Replacements in a minibinder against ribonuclease VapC

The binder covered a mostly helical surface of ribonuclease VapC from Alphaproteobacteria, where aromatic and aliphatic side chains lie among polar and charged ones. The 85-residue starting design met this surface with its N-terminal loop and its first and fourth helices. All structures and effects on binding described here came from computational prediction, not from experiment.

Target: MRFVVDASVAVSWCMQDEASAIADRAFDLSRIATAIVPAHWWFETRNALLVAVRRKRLELPRLESFLLQLNLVAIEIAPIPDDRSLITLAQRHRLTFYDAAYLELAQRERIELATLDKALARAAKSEDVALIA

Starting design: MEYDFLLRYALRDPQNTLILRVSIEAKENGVSDIDEILEKAISEGLDTSNPNAMNFFEKLHEFLKAVDFSEEELDFFLEKARAAQ

Folding the sequences together gives this model.
């Protein structure tokens, strides 16, 4: 079993006090399923956490500890998307290529997408991509 | 708590809870031979046909090598694992 996870969910696992039902569901699923991600997810997640440290919303030791613990999750980096598909989704839904890649991956693999990003979630619904809820 | 992700990942799954307990017991007893630790876990009910459990075993031991835990931290992990069984 496989599902797509975006950076917003992974960041929520670090920053959060268990407030997000979507993030909790994705966390529970990660114990029995492989999280599938585009290649840029690694950098996007780490950059978002670094920004949180710089804005003093996260302590640096917490970031370091979280990244060690994140290695417990089975994560597979997917092949890059087809350009036509990526451009179509990005233009149709006014997404960056970074965001459209998550949607394209979920659509290509016919698997669910976990995201806290409302614009990405709306685009997924429009494309009949199932969301972790 | 610095290790809340690990504890949450392990303690809601009986196989992962078993793995955590056996692994922390081994670490407290100075046992570092991963085959010995695995054999102990199998003897106590680890299902080696469960790929998620085996992945957690592998990743946990990578994690345990990366962090130098205090005796108090190890006792805390063990207390939590035993309570969850």
């Amino acid at each position: 079993m496989r599902f797509v996870v975006d950076a917003s969910v992974a960041v929520s696992w670090c920053m959060q006090d268990e407030a997000s039902a979507i993030a909790d569901r994705a966390f529970d699923l990660s114990r029995i399923a492989t999280a599938i991600v585009p290649a840029h997810w690694w950098f996007e997640t780490r950059n978002a956490l670094l920004v949180a440290v710089r804005r003093k919303r996260l302590e640096l030791p917490r970031l370091e500890s979280f990244l060690l613990q994140l290695n417990l999750v089975a994560i597979e980096i997917a092949p890059i998307p087809d350009d036509r598909s990526l451009i179509t989704l990005a233009q149709r839904h006014r997404l960056t290529f970074y965001d459209a890649a998550y949607l394209e991956l979920a659509q290509r693999e016919r698997i669910e997408l976990a995201t806290l990003d409302k614009a990405l979630a709306r685009a997924a619904k429009s494309e009949d991509v199932a969301l972790i809820a | 708590m610095e290790y809340d992700f690990l504890l949450r990942y392990a303690l809601r799954d009986p196989q992962n809870t078993l793995i955590l307990r056996v692994s922390i017991e081994a670490k407290e007893n100075g046992v570092s031979d991963i085959d010995e630790i695995l054999e102990k876990a199998i003897s106590e009910g680890l299902d080696t046909s469960n790929p998620n459990a085996m992945n957690f075993f592998e990743k946990l031991h990578e994690f345990l090598k990366a962090v130098d835990f205090s005796e108090e931290e190890l006792d805390f992990f063990l207390e939590k694992a035993r309570a969850a069984q």

On the target, W13, F27, F66, L70, L72 and V73 offered nonpolar surface, Q69 offered hydrogen bonds, and R31 and I32 lay to one side. Each trial was built on the best design so far and compared with it.

Trial 1. E28->K reversed a charge in the binder's second helix, where the glutamate had no steady contact with the target. The replacement was predicted to be neutral and was not kept. The lysine made no lasting contact either, which probably explains why the charge mattered so little.

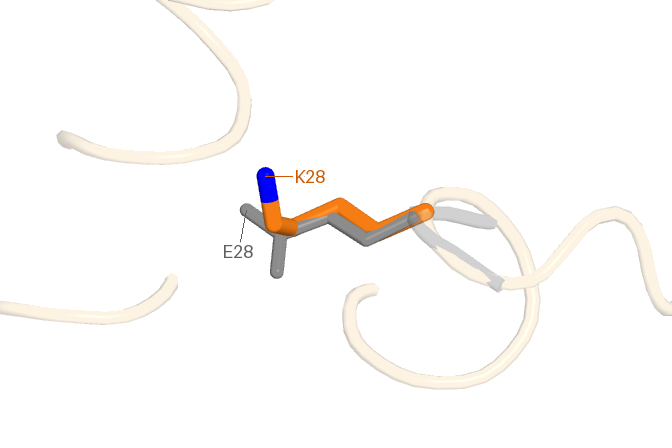
E28->K, with the old side chain gray and the new one orange; target residues, blue in these close-ups, are too distant to appear. Only one of the repeated predictions is pictured each time, with dashes for its possible hydrogen bonds; only those that persist from model to model count as bonds in the text.

Trial 2. Y3->W enlarged an aromatic residue in the binder's N-terminal loop that had rested against target Q69. The variant was predicted to bind better and became the best design so far. The tryptophan covered target S65 as well as Q69, and binder Y9 gained a hydrogen bond to the backbone of target S30. The broader ring may have helped by burying more of the helix surface.

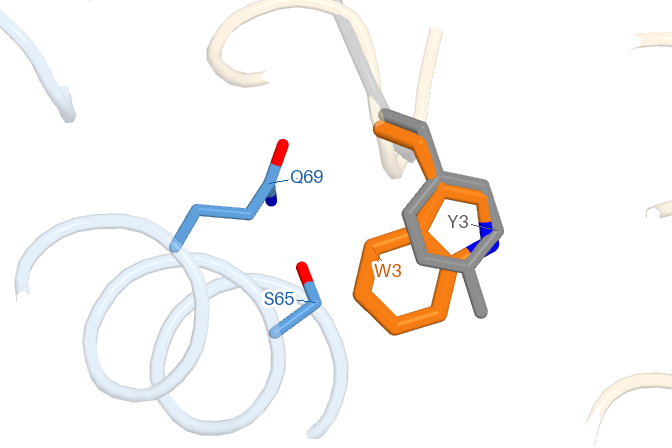
Y3->W beside target S65 and Q69.

Trial 3. D4->F, F5->A and F56->I were made together. In the binder's first helix, D4 had hydrogen-bonded to target Q16, while F5 lay among W13, F27, F66, Q69, L70 and V73. F56, in the fourth helix, only grazed target L72. The predicted effect was strongly negative, and the set was dropped. No reliable binding arrangement emerged. Alanine would leave most of the space around F5 empty, a plausible cause, though the other replacements may have contributed.

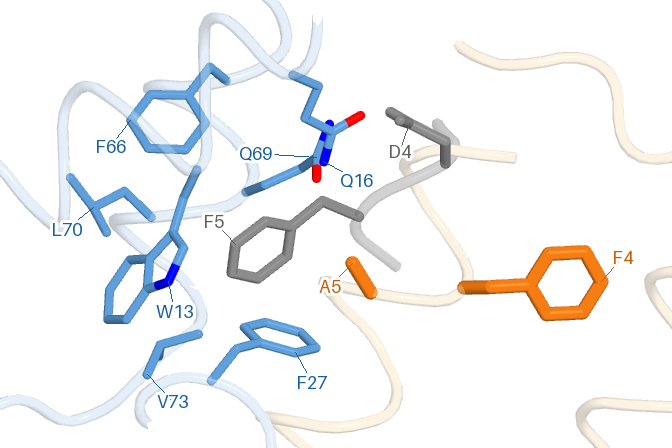
F5->A and D4->F with target W13, Q16, F27, F66, Q69, L70 and V73.

Trial 4. E2->K, W3->Y and N52->V altered the binder's N-terminal loop and fourth helix. E2 had touched target S65 and made backbone hydrogen bonds with S65 and Q69, W3 had lain against that same pair, and N52 had touched only I32. The combination was predicted to be beneficial and became the best design so far. K2 kept the backbone bonds, the restored Y3 contacted only Q69, and V52 nestled against target R31, I32, A33 and A74. Binder R8 traded its salt bridge with target D24 for hydrogen bonds with Q16 and R31, while Y9 gained packing against S30 and lost its bond to the L72 backbone. A compact nonpolar valine would suit the surface around I32 and the alanines, but this trial could not assign the gain to any single replacement.

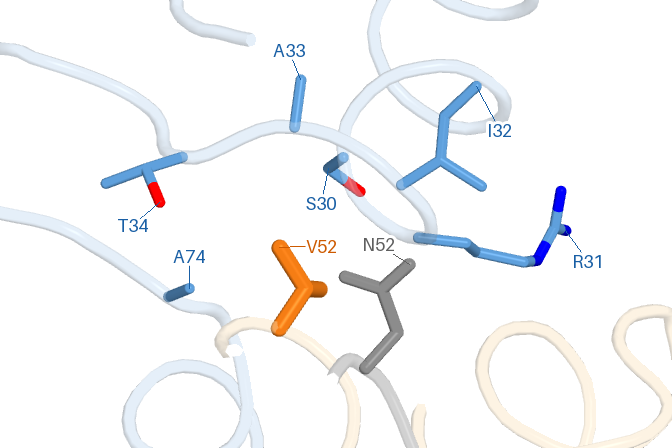
N52->V with target S30, R31, I32, A33, T34 and A74.

Trial 5. S43->A removed a hydroxyl from the binder's third helix, at a position with no persistent target contact. Predicted binding was essentially unchanged, and the serine stayed. Alanine generally favors a helix, but it too remained clear of the target.

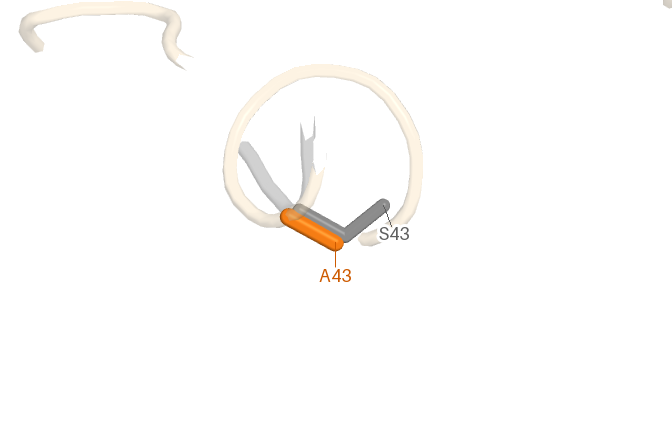
S43->A, with no target residue near enough to draw.

Trial 6. I34->K put a charge in place of a nonpolar side chain in the binder's third helix, also away from the interface. It was expected neither to help nor to hurt, and was set aside. The lysine found no partner on the target. Binder R12 stopped packing against target R31, apparently at little cost.

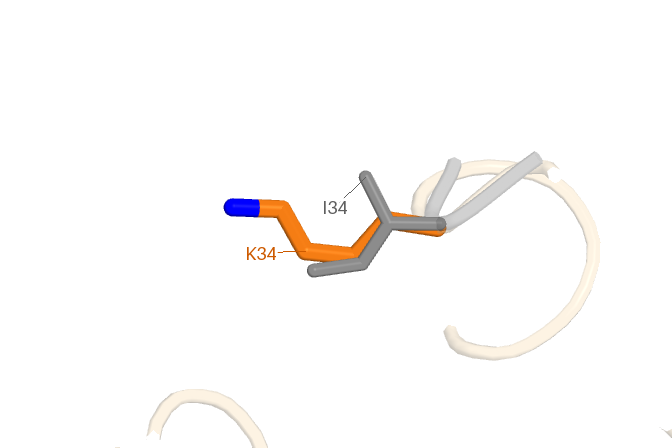
I34->K, with no target residue in range.

Trial 7. F5->S, V52->E and K59->T changed the binder's first and fourth helices. F5 had sat among target F27, F66, Q69, L70 and V73, V52 against R31, I32, A33 and A74, and K59 against N71 and L72. This variant was predicted to bind far worse and was discarded. It could not be placed on the target with confidence. A small polar serine and a charged glutamate both seem poorly matched to largely nonpolar sites, although their effects could not be separated from each other or from that of the threonine.

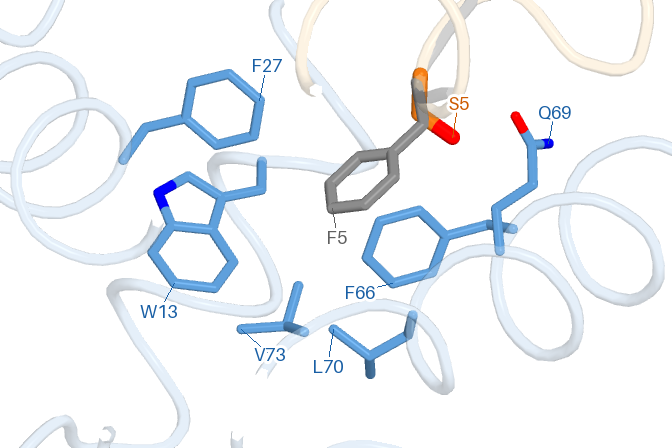
F5->S, overlaid on the earlier design's pose, with target W13, F27, F66, Q69, L70 and V73.

Trial 8. V52->H, on its own, put a polar ring where the binder's valine had met target R31, I32, A33 and A74. The replacement was predicted to be strongly deleterious, so valine remained. Histidine hydrogen-bonded to the I32 backbone but lost contact with A74. Binder R8 also lost its bonds with target Q16 and R31, and Y9 gave up packing on S30 for contact with L72. The ring may have fitted poorly enough to disturb the first helix, a cost the new hydrogen bond did not appear to repay.

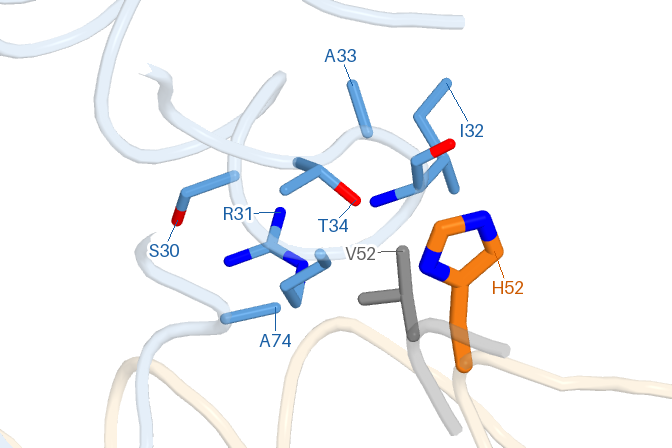
V52->H with target S30, R31, I32, A33, T34 and A74.

Trial 9. Y3->L, F5->Y and F56->Y exchanged three of the binder's aromatic residues. Y3 had leaned on target Q69, F5 had occupied the patch around F27 and F66, and F56 had touched L72. Together they were expected to hurt binding badly, and none was kept. The prediction gave no dependable complex to inspect. Burying a tyrosine hydroxyl without a partner is costly, which might apply at position 5 or 56, but the loss of the ring at position 3 could also have mattered.

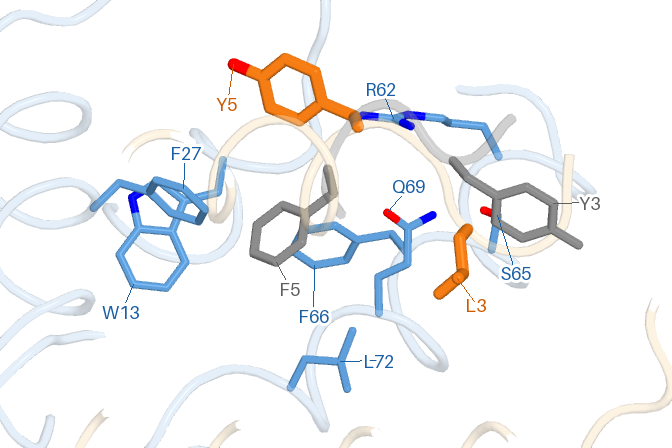
F5->Y and Y3->L with target W13, F27, R62, S65, F66, Q69 and L72.

Trial 10. E39->R reversed a charge in the binder's third helix, where the glutamate had no regular partner on the target. The predicted effect was negligible, and the best design so far stood. Even the long arginine side chain did not engage the target.

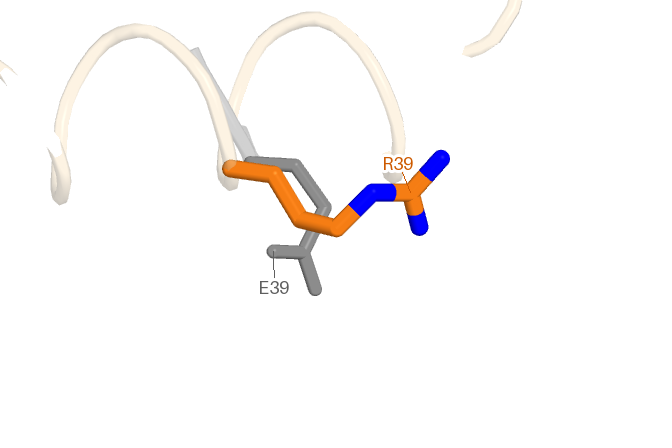
E39->R, with no target residue close enough to show.

Trial 11. F5->I, R8->K and K59->G were combined. Binder F5 had filled the patch around target F27 and F66, R8 had lain on F27 and hydrogen-bonded with Q16 and R31, and K59 had contacted N71 and L72. The variant was predicted to bind worse and was not carried forward. Isoleucine still touched F27, F66 and Q69 but no longer reached L70 or V73. K8 retained only the F27 contact, and G59 scarcely met the target. Incomplete filling at position 5 was one likely cost, and glycine may also have loosened the fourth helix.

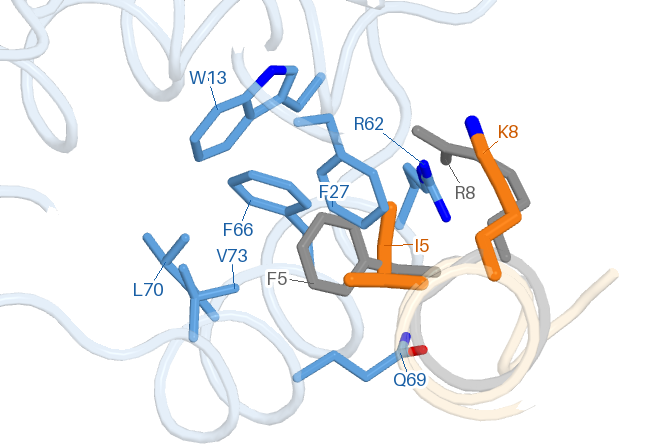
F5->I and R8->K with target W13, F27, R62, F66, Q69, L70 and V73.

Trial 12. K80->A removed a charge from the binder's fifth helix, where the lysine had no stable target contact. The variant was predicted to bind about as well as before and was not adopted. Alanine likewise stayed outside the interface.

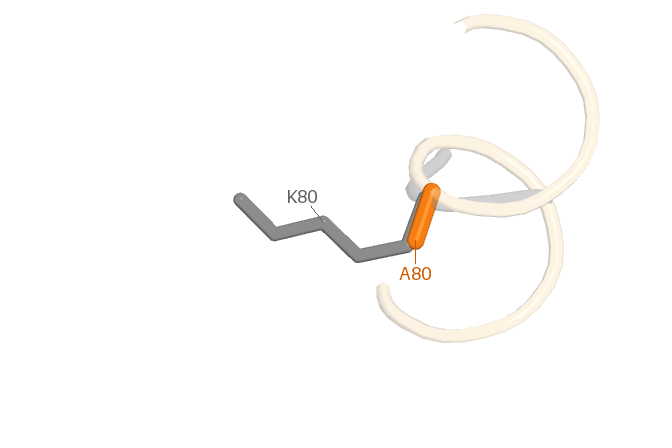
K80->A, with no target residue nearby.

Trial 13. V52->Y placed a large aromatic side chain at the binder position facing target R31, I32, A33 and A74. The predicted effect was negative, and valine was retained. Tyrosine reached the backbone of target M1 with a hydrogen bond but, like histidine, lost A74. Binder R8 lost its bond to target Q16, and Y9 lost its bond with R31 and its packing on V73. This again suggested that a ring fitted the site poorly, although the contacts did not explain why the larger tyrosine was predicted to cost less than histidine.

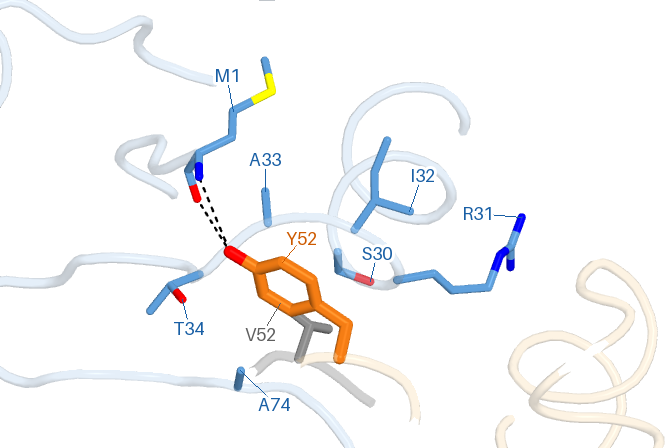
V52->Y with target M1, S30, R31, I32, A33, T34 and A74.

Trial 14. R8->K, K59->S and F77->Y were made together. Binder R8 had engaged target Q16, F27 and R31, K59 had touched N71 and L72, and F77, in the fifth helix, had no steady contact. The set was predicted to be neutral and was not kept. K8 lost the Q16 bond but held on to F27 and R31, S59 touched only L72, and Y77 stayed off the target. Binder F5 also lost contact with target L70. This tolerance suggested that the predicted loss in trial 11 owed more to isoleucine or glycine than to the lysine shared by both variants.

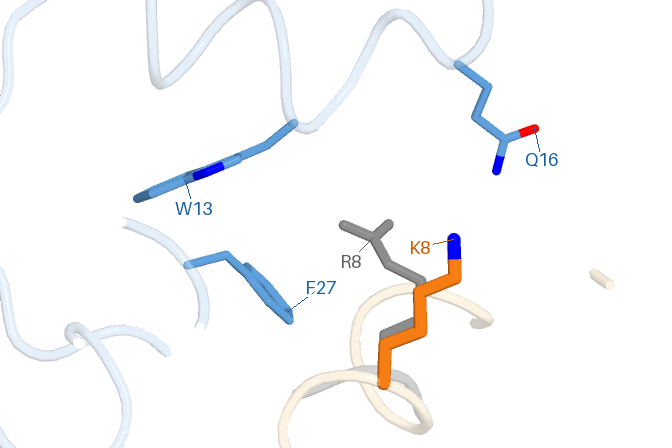
R8->K with target W13, Q16 and F27.

Trial 15. E28->K was tried again, now in the design from trial 4, where the binder's glutamate still lay clear of the target. Predicted binding showed no appreciable change, so E28 stayed. As before, the lysine formed no steady contact.

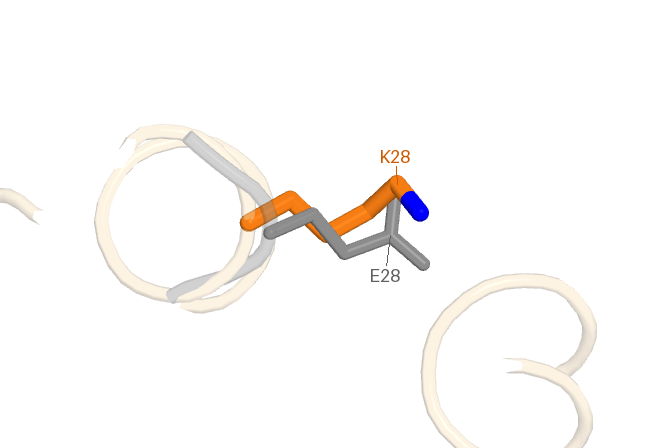
E28->K, with no target residue within drawing distance.

Trial 16. L6->V, Y9->V and R12->A shortened side chains in the binder's first helix and the loop after it. L6 had touched target L72 and made a backbone hydrogen bond with Q69. Y9 had spread across F27, S30, R31 and V73, hydrogen-bonding with S30 and R31, and R12 had lain against R31 despite their like charges. The variant was predicted to bind much worse and was dropped. Its position on the target was left uncertain. Losing the broad Y9 surface was a plausible cause, and valines are also less favorable in a helix, but no replacement was tested alone.

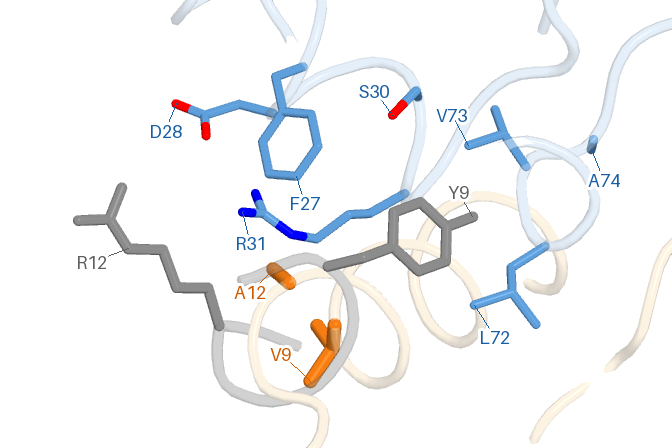
Y9->V and R12->A, overlaid on the earlier design's pose, with target F27, D28, S30, R31, L72, V73 and A74.

Trial 17. L60->N made a residue in the binder's fourth helix polar, where the leucine had rested on target L72. The predicted effect was about nil, and the leucine was kept. Asparagine only brushed L72, but binder L6, F56, K59 and F63 also surrounded that residue and may have made the contact dispensable.

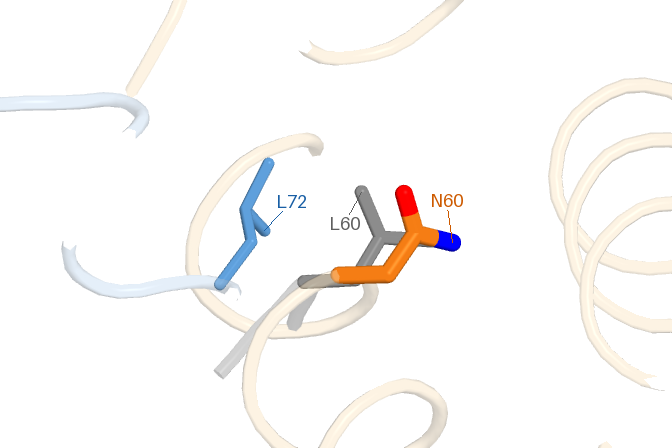
L60->N beside target L72.

The best design overall was the one from trial 4. It differed from the start only by E2->K and N52->V, and was predicted to bind far better, with a confidently modelled interface.

Final design: MKYDFLLRYALRDPQNTLILRVSIEAKENGVSDIDEILEKAISEGLDTSNPVAMNFFEKLHEFLKAVDFSEEELDFFLEKARAAQ

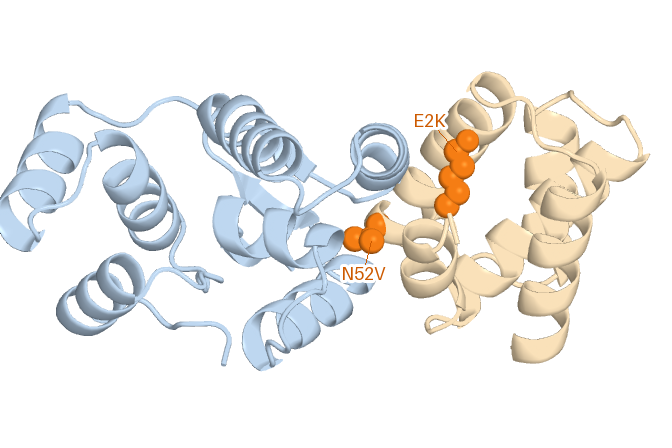
The final complex, with the target pale blue, the binder pale orange and the side chains that differ from the start as orange spheres.

For this target, the predictions favored a phenylalanine at binder position 5, filling the patch formed by target F27, F66, L70 and V73, and a tyrosine at position 9, spanning F27, S30, R31 and V73. Every variant that replaced either was predicted to bind worse, though always with other replacements present. The most direct evidence concerned position 52, where compact, nonpolar valine against target I32, A33 and A74 was favored over histidine or tyrosine, even though both rings added a hydrogen bond.

The favored design also kept backbone hydrogen bonds from binder positions 2, 5 and 6 to target Q69, an aromatic residue at position 3, and nonpolar cover over target L72 from L6, F56 and F63. Positions 8, 59 and 60 accepted lysine, serine and asparagine respectively, and replacements away from the interface made little predicted difference. The changes to avoid, on these predictions, were smaller or more polar side chains at position 5, rings at position 52, and trimming positions 6, 9 and 12 together.